Editing a minibinder against a plant C2 domain protein

The starting design is a 63-residue minibinder that lays a single strand against its target, a C2 domain-containing protein from flowering plants (Mesangiospermae).

Target sequence, possibly one domain of the protein: MSIQGQILEVRVTGCRKLRDTEFFTRQDPYVCIDYATNKFRTRTCTDGGRNPTFDEKFHIPLIEGLRELTVTVWNSNTLTHDDFIGNGRVQLHKVLTRGYDDASWPLQTRHMR

Starting binder sequence: VPPPAPPGPSVRVRARAITLEQAREDPPEYLRYLERLRRRGDRSREARALRRDAEAYRRLVAQ

Binder residues 10 to 18 form backbone hydrogen bonds with two stretches of the target, I7 to R16 and G99 to W105. A proline-rich loop leads into this strand, and the binder's second helix rests near target K57 and H59. All structures and binding effects described here come from computation, not measurement. Each variant is compared with the parent sequence, the best design up to that point, and residues are the binder's unless assigned to the target.

Should A15G and A23L be adopted, the target is predicted to be held far more weakly. In the parent, strand residue A15 touches target V95 and bonds to the backbone of target D101, while A23, in the first helix, grazes target I7 and H59. The variant cannot be placed reliably. Glycine may loosen the strand, or leucine may crowd the interface.

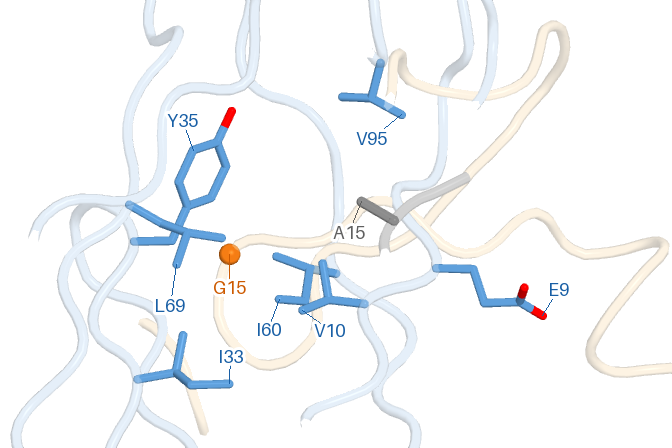
A15G, with the variant laid onto the earlier pose near target V10, L69 and V95; in close-ups the old side chain is gray, the new one orange and target residues blue. Here and below, any dashes link polar atoms that lie close in one sampled model; a bond that most other predictions lack is treated as absent in the text.

The predicted effect of S10N and R12K on binding is neutral. Both strand positions keep their backbone bonds, asparagine adds contact with target S104, and lysine preserves the salt bridge to target D102, as expected when one positive side chain replaces another.

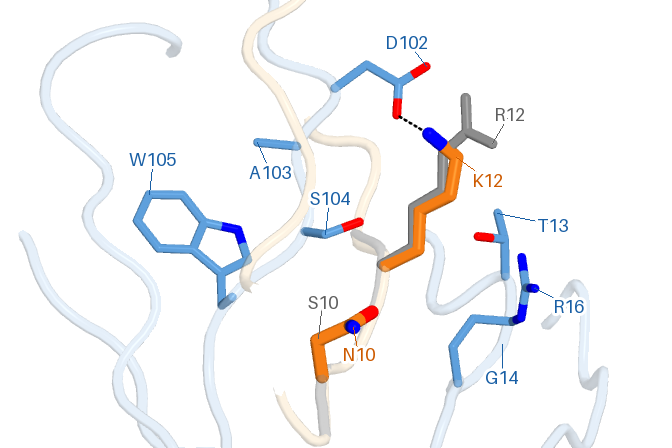
S10N and R12K beside target T13, R16, D102 and S104.

With P7S, modelled binding stays put. This loop residue bonds to target K17 through its backbone, which serine can do as well as proline.

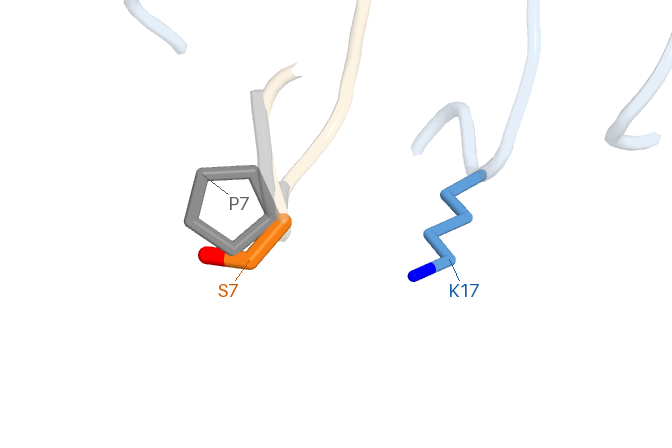
P7S beside target K17.

Should R12T be adopted, the target is expected to be held about equally tightly. Threonine, which suits strands, keeps the backbone bonds to target T13 and G14 and trades the salt bridge with target D102 for a hydrogen bond to target S104. A positive charge here appears dispensable.

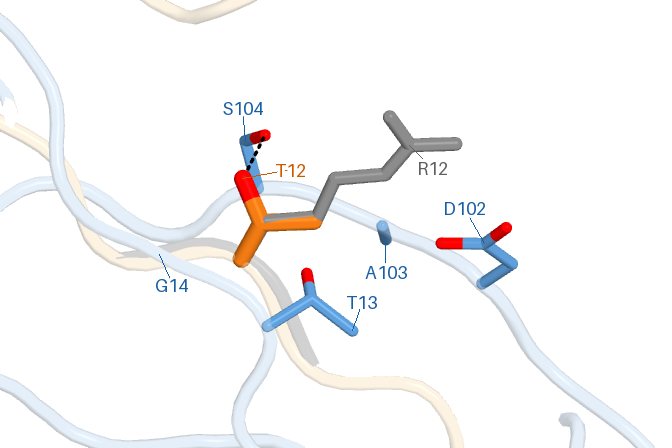
R12T among target T13, G14, D102 and S104.

The computed effect of P9E and A23G on binding is neutral. Loop residue 9 keeps its backbone bond to target L107 and now also reaches target K17, L18 and R19, while G23 makes no lasting contact. The binder shifts and loses the salt bridge between D26 and target K57, so gains and losses may cancel.

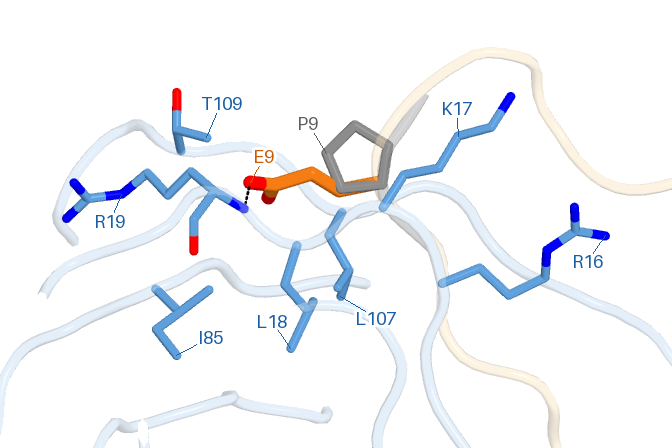
P9E near target K17, L18, R19 and L107.

With P6Q and T19L, predicted binding holds level. In the leading loop, glutamine gives up proline's contacts with target S104, W105 and P106 and only brushes target K17. Just past the strand, L19 settles against target Q6, where threonine grazed target I7. Here too, contacts seem to be exchanged with little net gain.

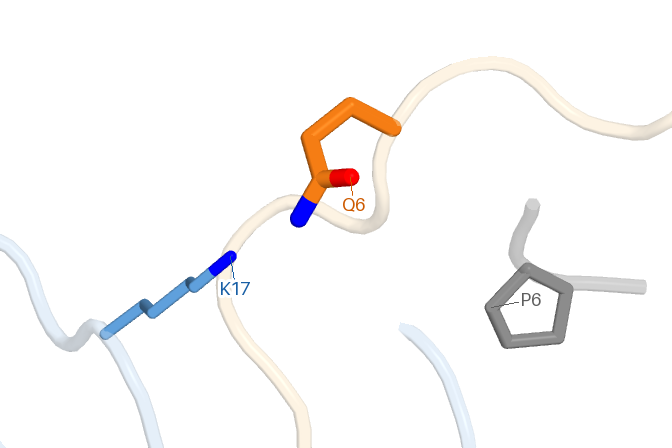
P6Q near target K17, with the old binder laid onto the new pose.

Should S10A and R12T be adopted, the modelled hold on the target is about the same. Alanine retains the backbone bond to target R16, and threonine again bonds to target S104. Both positions seem to work mainly through the backbone.

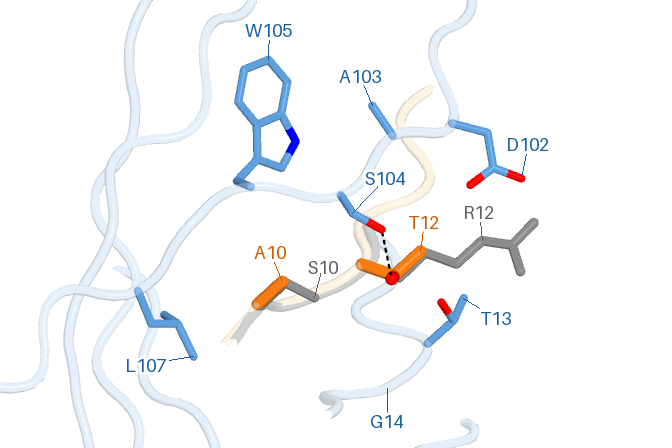
S10A and R12T near target T13, G14, S104 and W105.

The predicted effect of I18R and L20K on binding is strongly favorable. At the strand's end, I18 lay against target I7 and E9. Arginine keeps the backbone bond to target I7 and forms a salt bridge with target E9, plausibly a better partner for that acid than a hydrocarbon. In the first helix, K20 rests its long side chain against target I7, which leucine only skimmed. D26 and P27 also gain backbone bonds to target H59 and K57, respectively. Neither edit can be credited alone, and both enter the parent sequence.

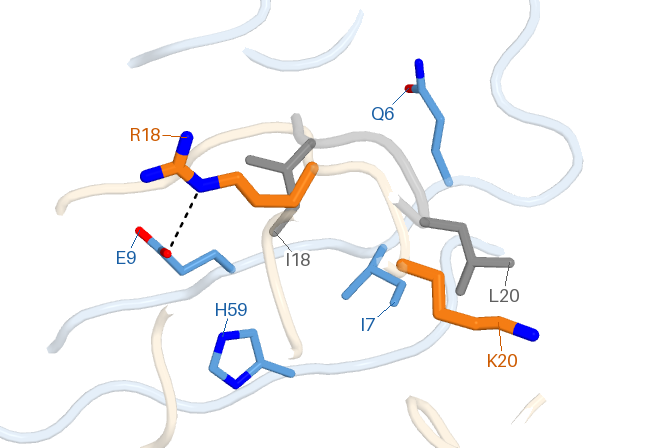
I18R and L20K beside target Q6, I7, E9 and H59.

With A15V, computed binding stays put. Valine extends alanine's contact with target V95 to target L8, V10 and L92. This hydrophobic patch accepts the larger group, but the contacts do not explain why it brings no benefit.

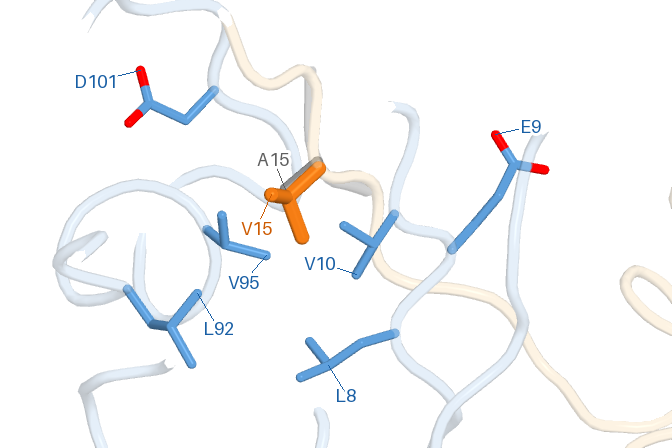
A15V among target L8, V10, L92 and V95.

Should R12W and E29H be adopted, the target is predicted to be held more weakly. Tryptophan lies against target T13 and replaces the salt bridge to target D102 with a hydrogen bond. In the second helix, histidine touches target K57 and H59 but forfeits glutamate's salt bridges to target R11 and K57. Since threonine is tolerated at position 12, the lost acid or tryptophan's bulk is a likelier cause than the lost positive charge.

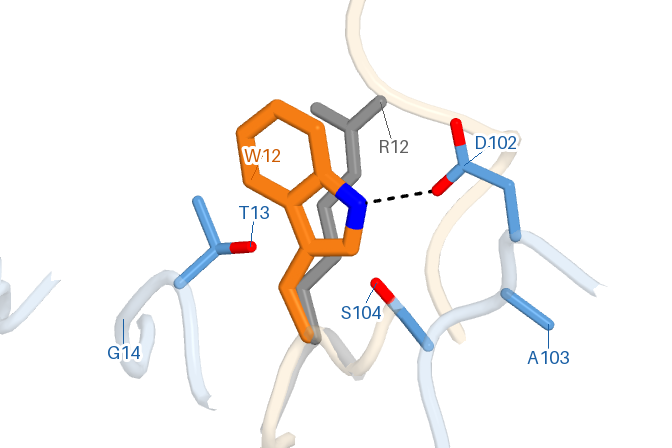
R12W beside target T13, G14, D102 and S104.

The modelled effect of Y30P and R45P on binding is strongly detrimental. Position 30, in the second helix, loses its contact with target F58. Position 45, in the third, loses a salt bridge to target D82 and a bond to the backbone of target N77. Proline cannot donate a backbone hydrogen bond, so it may also distort either helix.

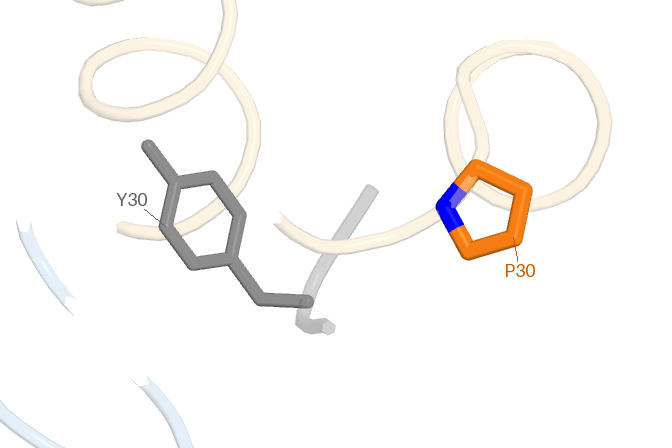
Y30P, with the old binder laid onto the new pose and no target residue close enough to draw.

With R12T, now made in the updated parent, predicted binding is again about unchanged. The hydrogen bond to target S104 once more replaces the salt bridge to target D102.

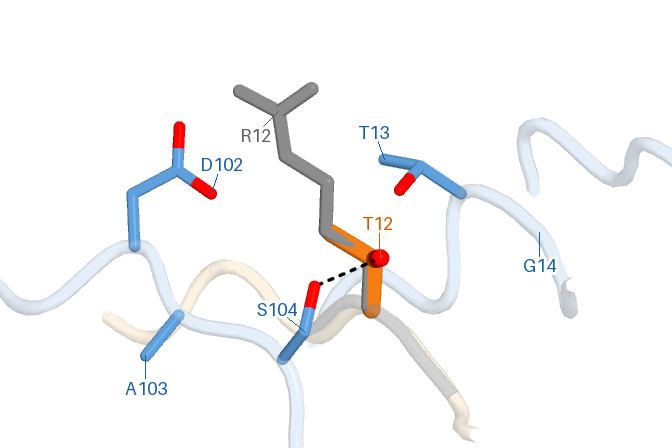
R12T near target T13, D102 and S104.

Should S10A be adopted alone, the target is expected to be held about as tightly. The backbone bond to target R16 survives, and the serine hydroxyl appears unnecessary.

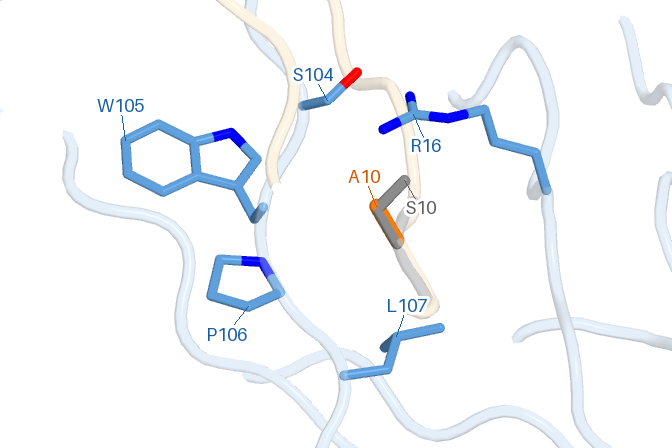
S10A near target R16, S104 and W105.

The computed effect of V13Y and L50E on binding is strongly detrimental. Strand residue V13 sits against target V90 and W105. Tyrosine keeps these contacts and adds a hydrogen bond to target D101, but A15, R18 and A23 each lose packing, suggesting that the ring unseats the binder. In the third helix, E50 loses leucine's slight contact with target R41 and R43 despite its complementary charge. Either edit could be responsible.

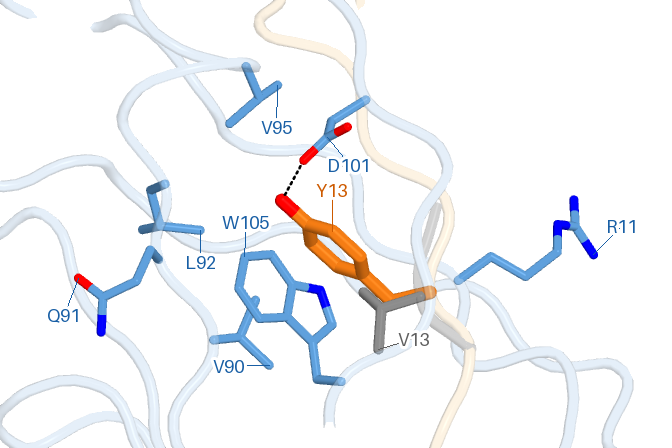
V13Y among target V90, V95, D101 and W105.

With Y57S, predicted binding falls sharply. This third-helix tyrosine lies against target H59. Serine forms a hydrogen bond to the same histidine, but D26 loses its backbone bond to it and E29 loses its salt bridge to target K57. A small polar group apparently cannot replace the broad ring, which may also steady the neighboring contacts.

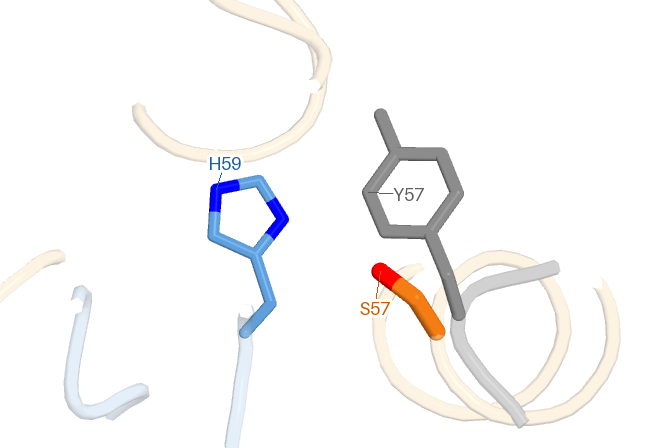
Y57S beside target H59.

Should A15F be adopted, the modelled hold on the target is about the same. Phenylalanine reaches well into the hydrophobic patch, including target L8, V10, L69, V90 and L92. Meanwhile V13 loses contact with target V90 and W105, which may offset the gain.

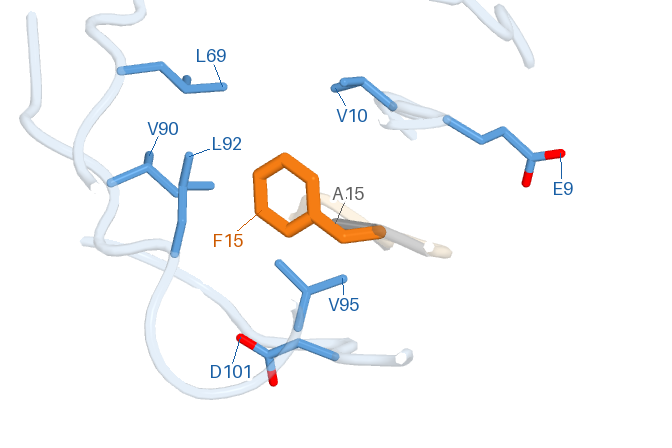
A15F among target V10, L69, V90, L92 and V95.

The predicted effect of L50I on binding is neutral. Isoleucine rests against target R43, where leucine brushed target R41 and R43, a small change between similar side chains.

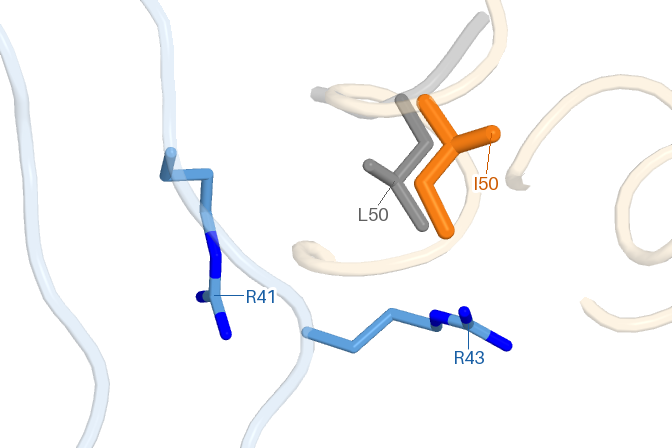
L50I beside target R41 and R43.

With D53Y, computed binding goes up. Like aspartate, this third-helix tyrosine touches target F40 and bonds to the backbone of target R41, but it also reaches target F58. An aromatic ring probably suits these phenylalanines better than a charged group does. P28 gains contact with target K57, while A15 loses contact with target V95. D53Y joins the parent sequence.

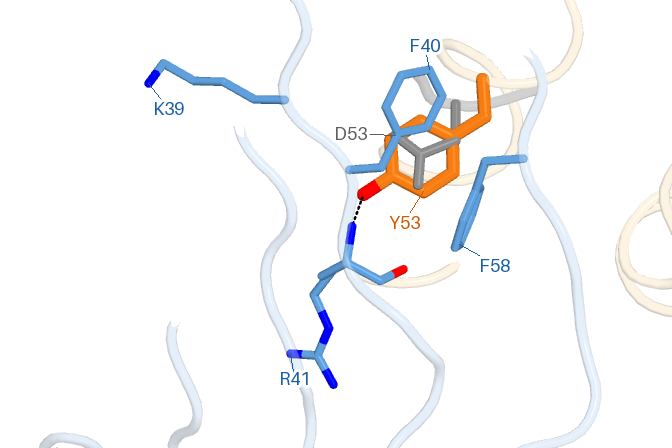
D53Y among target K39, F40, R41 and F58.

Should G8D and R14N be adopted, the target is predicted to be held about equally tightly. Loop residue 8 still only grazes target R16 and K17. In the strand, asparagine keeps the backbone bond to target R11 but drops the salt bridge to target D102, and P6 loses its contacts with target S104 to P106. Neither loss appears decisive in this pair.

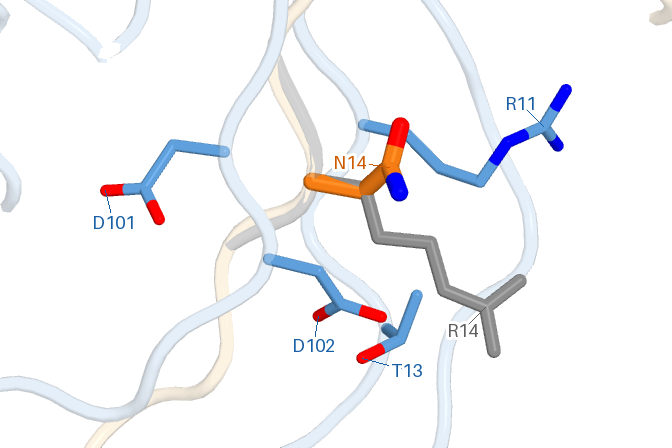
R14N near target R11, T13, D101 and D102.

The best design overall carries I18R, L20K and D53Y. It has a confidently modelled interface and is predicted to bind far better than the starting design.

Final binder sequence: VPPPAPPGPSVRVRARARTKEQAREDPPEYLRYLERLRRRGDRSREARALRRYAEAYRRLVAQ

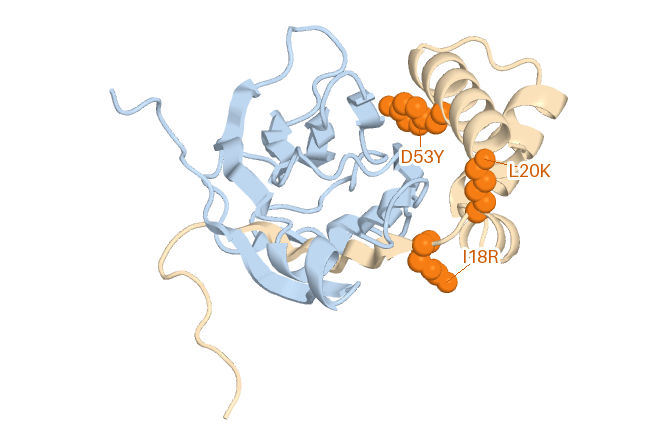
The final complex, with the target pale blue, the binder pale orange and the side chains that differ from the start as orange spheres.

For this target, the predictions favor a strand from positions 10 to 18 anchored by backbone hydrogen bonds, with compact hydrophobic residues such as V11 and V13 against target W105, L107 and V90. Position 10 accepts serine, alanine or asparagine, position 12 arginine, lysine or threonine, and position 15 alanine, valine or phenylalanine. The gains come from the strand's end and the helices: arginine at 18 facing target E9, together with lysine at 20 over target I7, and tyrosine at 53 against target F40 and F58. Tyrosine at 57 should stay against target H59, and the models also support keeping Y30 beside target F58 and an acid at 29 near target R11 and K57.

The clearest edit to avoid is serine at 57. Prolines at helical positions 30 and 45, G15 with L23, Y13 with E50, and W12 with H29 also lower predicted binding, although each is tested only as a pair.